Target, a winged helix domain-containing protein annotated as bacterial elongation factor SelB: MRIDEVLQRIQGEYVEMPGLRLTAAQAQRLWGFERDVCNALLGALVDAKFLAQTRDGAFIRLDGARPTRSAVVKHGQNLAAA

Starting nanobody: EVQLLESGGGEVQPGGSLRLSCAASGFTDSSHIMSWYRQAPGKQREWVSVIFGSDTTLYAESVKGRFTISRDNAKNTLYLQMSSLRAEDTAVYYCAKLELGGNFIYGQYWGQGTLVTVKP

This is the structural model for those sequences.
């Protein structure tokens, strides 16, 4: 699975459920990736300021009013299909 | 201008080793997510490995224990060290960079590819 498609799918889960709150362990059970994979993917979305990590390790949506897949998302001309 | 340029492809015998390089330039994002993909003749392009800005590395199951992804930040260069090569590793290998923005579009950039042939 492509990493960009995986990240877009994860963002979509948080868009559909704005109150979604997942630890890396819960994400592992939900998506079937190894724990380190889930941490890396969720951490990338924290770096991109889409998610925040709470002190107890859960990942929550940082700004529920501004999804990255909305009308303000510009399709990069370099976003190549596989 | 964003550019990725792969090199290091060639012919190698089964069980052999090869190191691929990817020179990256023109990126301004801090995420630093870089990947290797490959495409064998008649097959879809498949993910091989990724390195995150945290230096966390992940591998496709088919290459775990044989391939190592690494990065030299001083040279802005991504590497793939391939060992114990097999015929099924024959493919064009692509370097890819994923740019992440906050609430903006995600872009995936590709190099032109470098051919790896594992001779029987």
């Amino acid at each position: 699975m492509r990493i960009d498609e995986v990240l877009q799918r994860i963002q979509g889960e948080y868009v559909e459920m704005p109150g979604l709150r997942l630890t890396a362990a819960q994400a592992q059970r939900l998506w079937g990736f190894e724990r380190d994979v889930c941490n890396a993917l969720l951490g990338a979305l924290v770096d991109a300021k889409f998610l925040a990590q709470t002190r107890d390790g859960a990942f929550i949506r940082l700004d529920g009013a501004r999804p990255t897949r909305s009308a303000v998302v510009k399709h990069g001309q370099n976003l190549a299909a596989a | 201008e964003v550019q990725l340029l792969e090199s290091g492809g060639g012919e190698v015998q089964p069980g052999g080793s090869l190191r691929l390089s990817c020179a990256a330039s023109g990126f301004t994002d801090s995420s630093h997510i870089m990947s290797w993909y490959r495409q064998a003749p008649g097959k879809q392009r498949e993910w091989v490995s990724v390195i995150f800005g945290s230096d966390t590395t992940l591998y496709a199951e088919s290459v775990k224990g044989r391939f190592t992804i690494s990065r030299d930040n001083a040279k802005n260069t991504l590497y793939l060290q391939m060992s114990s090569l097999r015929a099924e590793d024959t493919a064009v290998y692509y370097c890819a960079k994923l740019e992440l923005g906050g609430n903006f579009i995600y872009g995936q950039y590709w190099g032109q590819g470098t051919l790896v042939t594992v001779k029987p």

The site was largely helical. Numbering sequentially along each chain, binder Tyr37, Trp47 and Val50 surrounded target Ile3, CDR2 lay against target Val37, Ala40 and Ala44, and CDR3 reached target Asp4, Ala48 and Arg66. All structures and outcomes here were computed predictions, untested by experiment.

## Design 1: G53K+T56S

Binder Gly53 had no steady contact, and Thr56 rested on target Ala40. Relative to the parent sequence (the best so far), predicted binding was essentially unchanged, so neither replacement was kept. Lys53 formed a salt bridge with target Asp47, perhaps offsetting serine's looser packing.

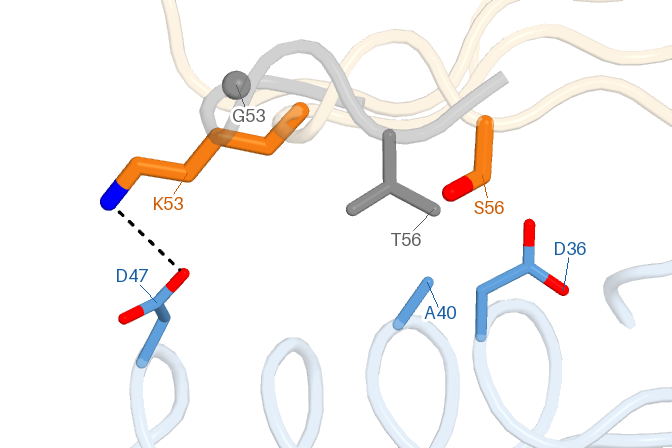
G53K+T56S by target Asp36, Ala40 and Asp47, with old side chains gray, new ones orange and target residues blue. In every panel, a dashed line is a polar contact in that particular model; the text follows the consensus of the predictions, so the two can differ.

## Design 2: F52V+Q108R

Binder Phe52 covered target Ala40 and Ala44, and Gln108 met target Asp4. The complex was predicted to be far less stable. No reliable pose emerged, but valine may have been too short to cover the alanines.

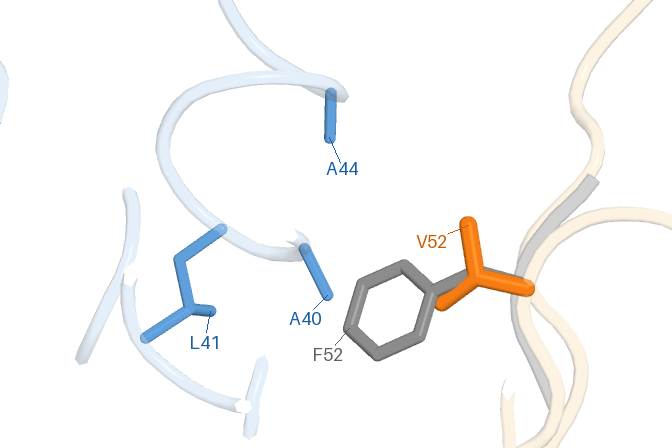
F52V laid onto the parent pose, by target Ala40, Leu41 and Ala44.

## Design 3: S35V+F52I

Binder Ser35, in CDR1, grazed target Ile3, while Phe52 covered the target alanines. With this pair, modelled binding weakened. The pose was uncertain, though branched isoleucine might substitute poorly for a flat ring.

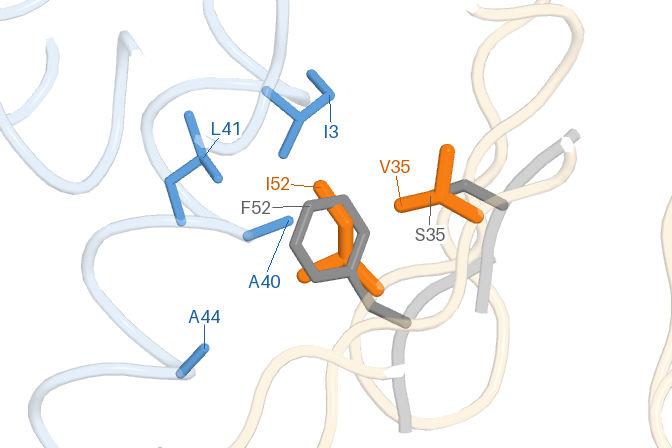
S35V+F52I by target Ile3, Ala40, Leu41 and Ala44.

## Design 4: L100W+G107W

In CDR3, Leu100 touched target Ala44 and Ala48, and Gly107 skimmed target Leu79. The mutant was expected to bind much like the parent sequence, which stayed. Trp100 kept leucine's partners, Trp107 met target Lys74, and binder Phe104 gained target Phe50, Ala65 and Arg66, without evident benefit.

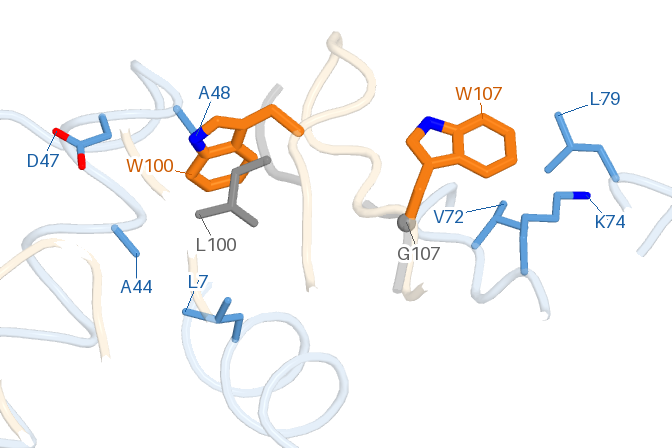
L100W+G107W by target Ala44, Ala48, Lys74 and Leu79.

## Design 5: G107M+Y109L

Binder Gly107 and Tyr109 faced the target's tail, brushing Leu79 and resting on Asn78. The computed effect was favorable, and this became the parent sequence. Neither new side chain made steady contact, but the pose shifted: binder Phe104 met target Phe50 and hydrogen-bonded through its backbone to target Gln11, while binder Tyr106 reached target Leu7. The benefit was probably indirect.

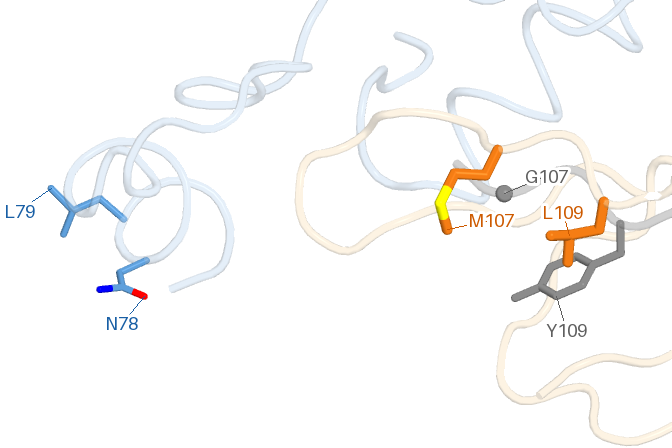
G107M+Y109L by target Asn78 and Leu79.

## Design 6: T56P+Y106D

Binder Thr56 now touched target Asp36, Val37 and Ala40, and Tyr106 touched target Leu7, Gln11 and Leu45. Per the model, binding declined. In a shifted pose, Pro56 only grazed target Ala40 and Asp106 disengaged, plausibly because a charge suited the leucines poorly.

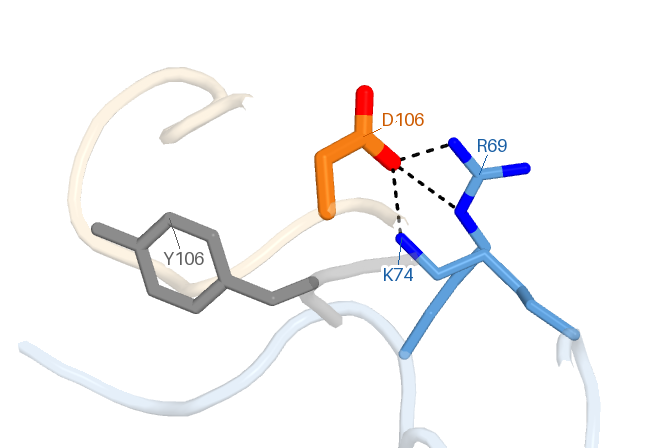
Y106D by target Arg69 and Lys74, with the parent laid onto the new pose.

## Design 7: F52M+L98R

Binder Phe52 contacted target Ile3, Ala40 and Leu41, and Leu98 contacted target Ile3 and Asp4. Predicted binding deteriorated sharply. No dependable pose was found; losing the ring or placing a charge beside Ile3 could have been responsible.

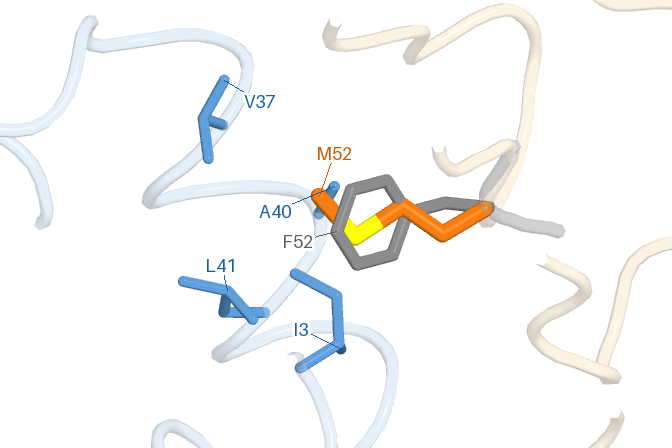
F52M laid onto the parent pose, by target Ile3, Ala40 and Leu41.

## Design 8: T56Y+N103Y

Binder Thr56 sat on target Asp36, Val37 and Ala40, and Asn103 on target Thr68. The modelled complex became less stable. The binder moved, with Tyr56 missing Val37 and Tyr103 merely brushing the target loop, suggesting that the added bulk fitted poorly.

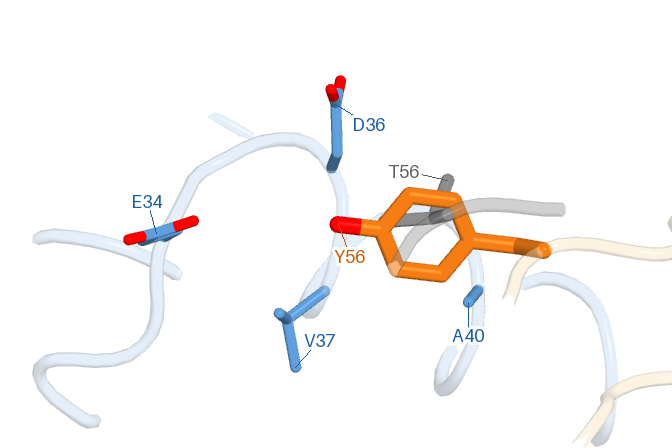
T56Y by target Asp36, Val37 and Ala40.

## Design 9: L58Y+L98A

Binder Leu58 lay against target Met1 and Val37, and Leu98 against target Ile3 and Asp4. With these replacements, predicted binding weakened greatly. Tyr58 met target Phe33 and Val37, but Ala98 lost contact, and the shifted binder gave up its Phe104 bond to target Gln11. Alanine may have left a cavity.

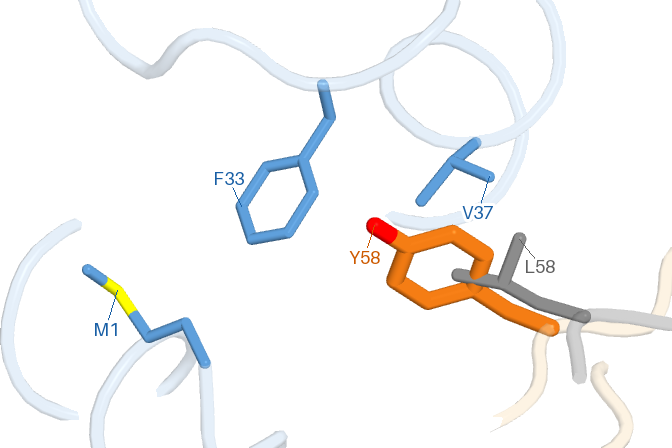
L58Y by target Met1, Phe33 and Val37.

## Design 10: F104G+Y106R

Besides bonding to target Gln11, binder Phe104 nestled against target Phe50, Ala65, Arg66 and Pro67; Tyr106 touched target Leu7, Gln11 and Leu45. The mutant was expected to bind about as well, and was not kept. Both positions largely disengaged, but a shift brought binder Ile33 onto target Ala44, and Leu100 onto target Leu7 and Ala44, possibly compensating.

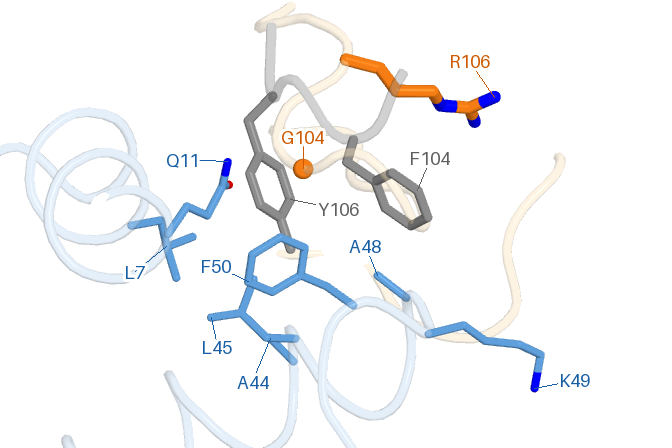
F104G+Y106R by target Leu7, Gln11, Leu45 and Phe50.

## Design 11: L58G+F104Q

Binder Leu58 covered target Met1 and Val37, and Phe104 engaged target Gln11, Phe50 and the Ala65–Pro67 loop. The computed effect was unfavorable. Gly58 scarcely reached Val37 and Gln104 retained only Phe50. Lost packing apparently outweighed a new salt bridge from binder Lys64 to target Glu34.

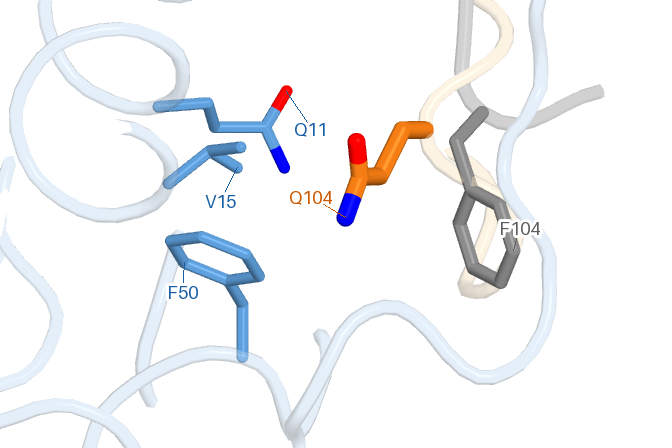
F104Q by target Gln11, Val15 and Phe50, with the parent laid onto the new pose.

## Design 12: T56Y+F104K

Binder Thr56 adjoined the target helix around Val37, and Phe104 the target's Phe50 patch. In the model, binding fell steeply. No pose was trustworthy, though tyrosine's bulk or lysine's charge near target Arg66 might have contributed.

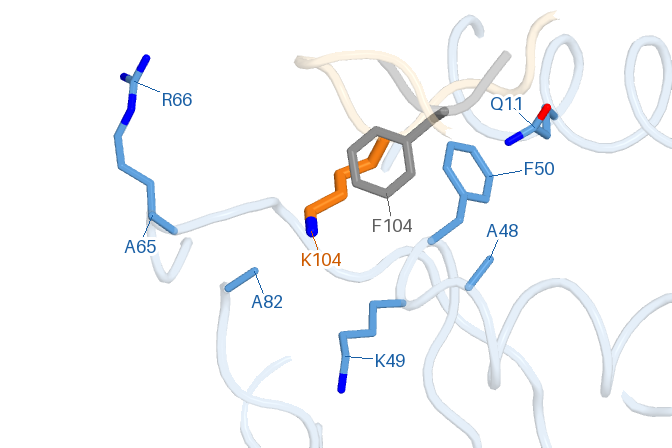
F104K by target Gln11, Phe50 and Arg66.

## Design 13: V50M+F104Y

Binder Val50 touched target Ile3, and Phe104 the target's Phe50 patch. Relative to the parent sequence, predicted binding deteriorated severely. Without a settled pose, crowding of Ile3 by methionine remained a guess.

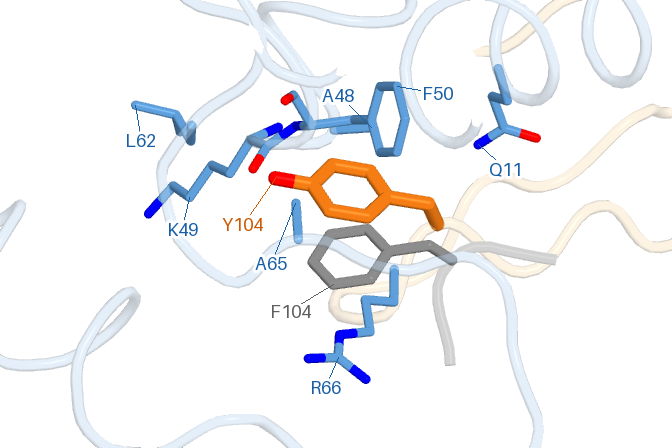
F104Y laid onto the parent pose, by target Phe50, Ala65 and Arg66.

## Design 14: V50R+F104W

The same binder positions, facing target Ile3 and Phe50, received larger side chains. The complex was predicted to be much less stable. Its geometry was unresolved, but burying arginine against isoleucine would probably be costly.

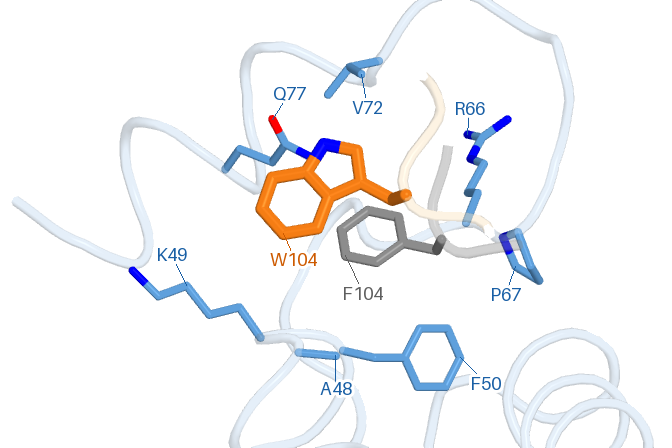
F104W laid onto the parent pose, by target Phe50, Arg66 and Pro67.

## Design 15: V50Q+L98Q

Binder Val50 and Leu98 both touched target Ile3, with Leu98 also meeting target Asp4. With glutamines there, modelled binding weakened drastically. The binder could not be placed reliably; polar amides presumably made poor partners for Ile3.

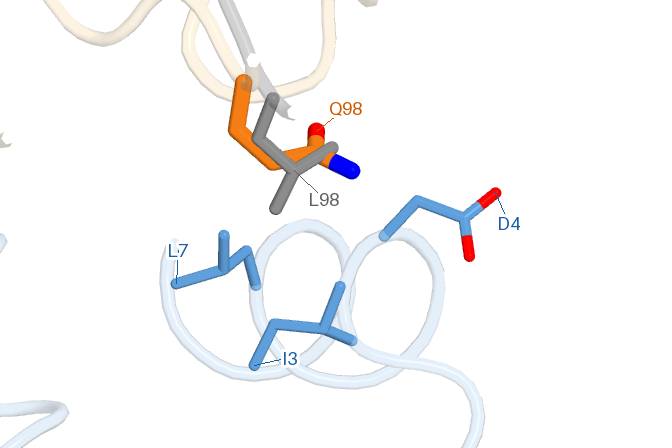
L98Q by target Ile3, Asp4 and Leu7.

## Design 16: N103G+M107G

Binder Asn103 rested on target Thr68, while Met107 had no steady partner. The mutant was expected to bind more avidly, and became the parent sequence. The Gly103 backbone hydrogen-bonded to target Gln11, and a shift returned binder Tyr37 and Trp47 to target Ile3, and Phe52 to target Ala44. Glycine's flexibility may have let CDR3 settle better.

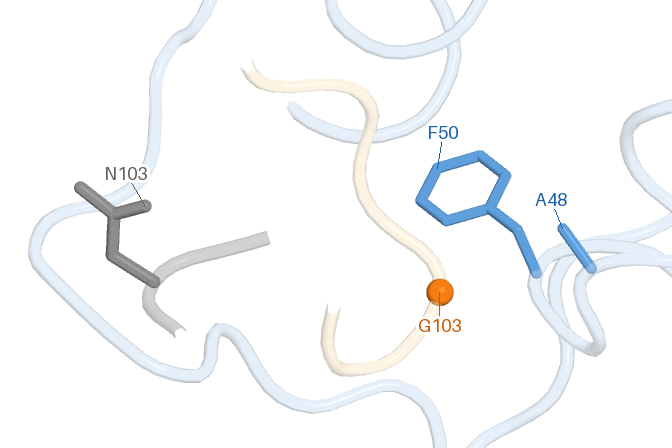
N103G by target Ala48 and Phe50, with the earlier binder laid onto the new pose.

## Design 17: F104G+Q108M

Binder Phe104 covered the target's Phe50 patch, and Gln108 hydrogen-bonded to target Asp4. The computed effect was strongly unfavorable. Gly104 made only glancing contact, Met108 touched Asp4 without bonding, and binder Gly103 lost its bond to target Gln11. Since design 10 tolerated F104G, either Q108M or the different loop context probably mattered.

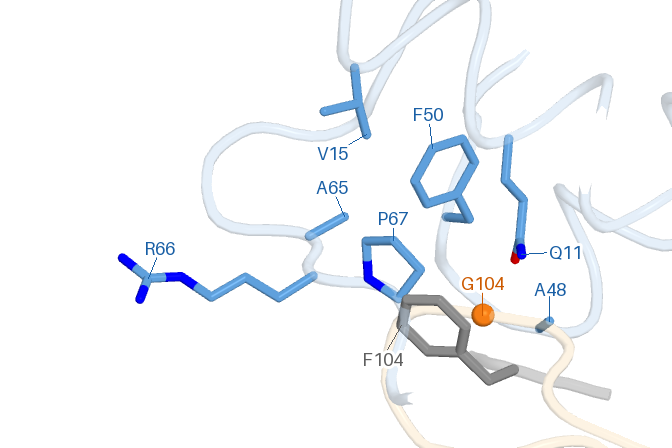
F104G by target Gln11, Phe50, Arg66 and Pro67.

## Design 18: V50Y+F52E

Binder Val50 met target Ile3, and Phe52 lay across target Ala40 and Ala44. Per the model, binding dropped a long way. No credible pose resulted; crowding by tyrosine and glutamate's charge on a nonpolar surface were both plausible causes.

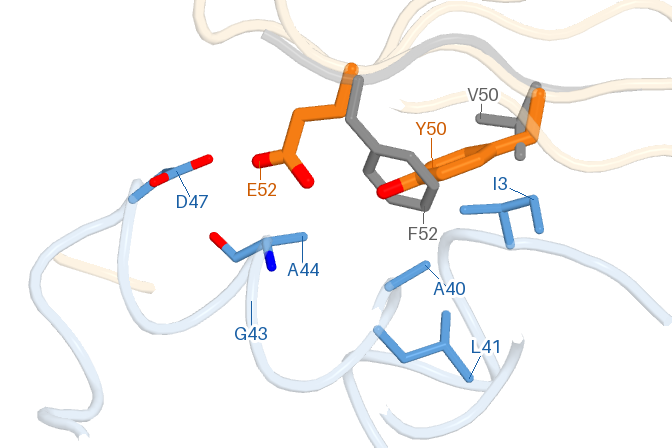
V50Y+F52E laid onto the parent pose, by target Ile3, Ala40 and Ala44.

## What the predictions favored

The best was design 16, carrying N103G+Y109L relative to the start and predicted to bind far better: EVQLLESGGGEVQPGGSLRLSCAASGFTDSSHIMSWYRQAPGKQREWVSVIFGSDTTLYAESVKGRFTISRDNAKNTLYLQMSSLRAEDTAVYYCAKLELGGGFIYGQLWGQGTLVTVKP

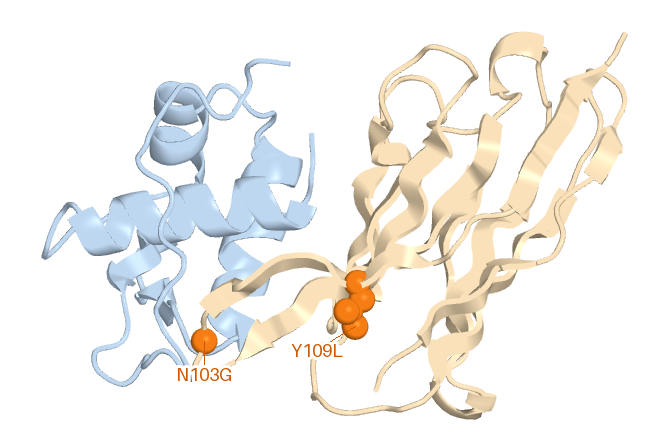
The final complex, with target pale blue, binder pale orange and side chains differing from the start as orange spheres.

The predictions favored a hydrophobic enclosure for target Ile3, built from binder Tyr37, Trp47, a compact Val50 and Leu98. Beside it, they favored an aromatic Phe52 over target Ala40 and Ala44, and an aliphatic Leu58 on target Val37.

In CDR3, they favored glycines and backbone hydrogen bonds: Gly102 to target Arg66, Gly103 to target Gln11, and Ile105 to target Gln8 and Gln11. Binder Gln108 supplied a polar partner for target Asp4, and Phe104 covered target Phe50, although that ring was dispensable in one context.

Because replacements came in pairs, individual blame remained uncertain. Still, every design altering binder position 50, 52, 58 or 98 lost predicted binding, making charge, polarity or a changed size there the clearest things to avoid.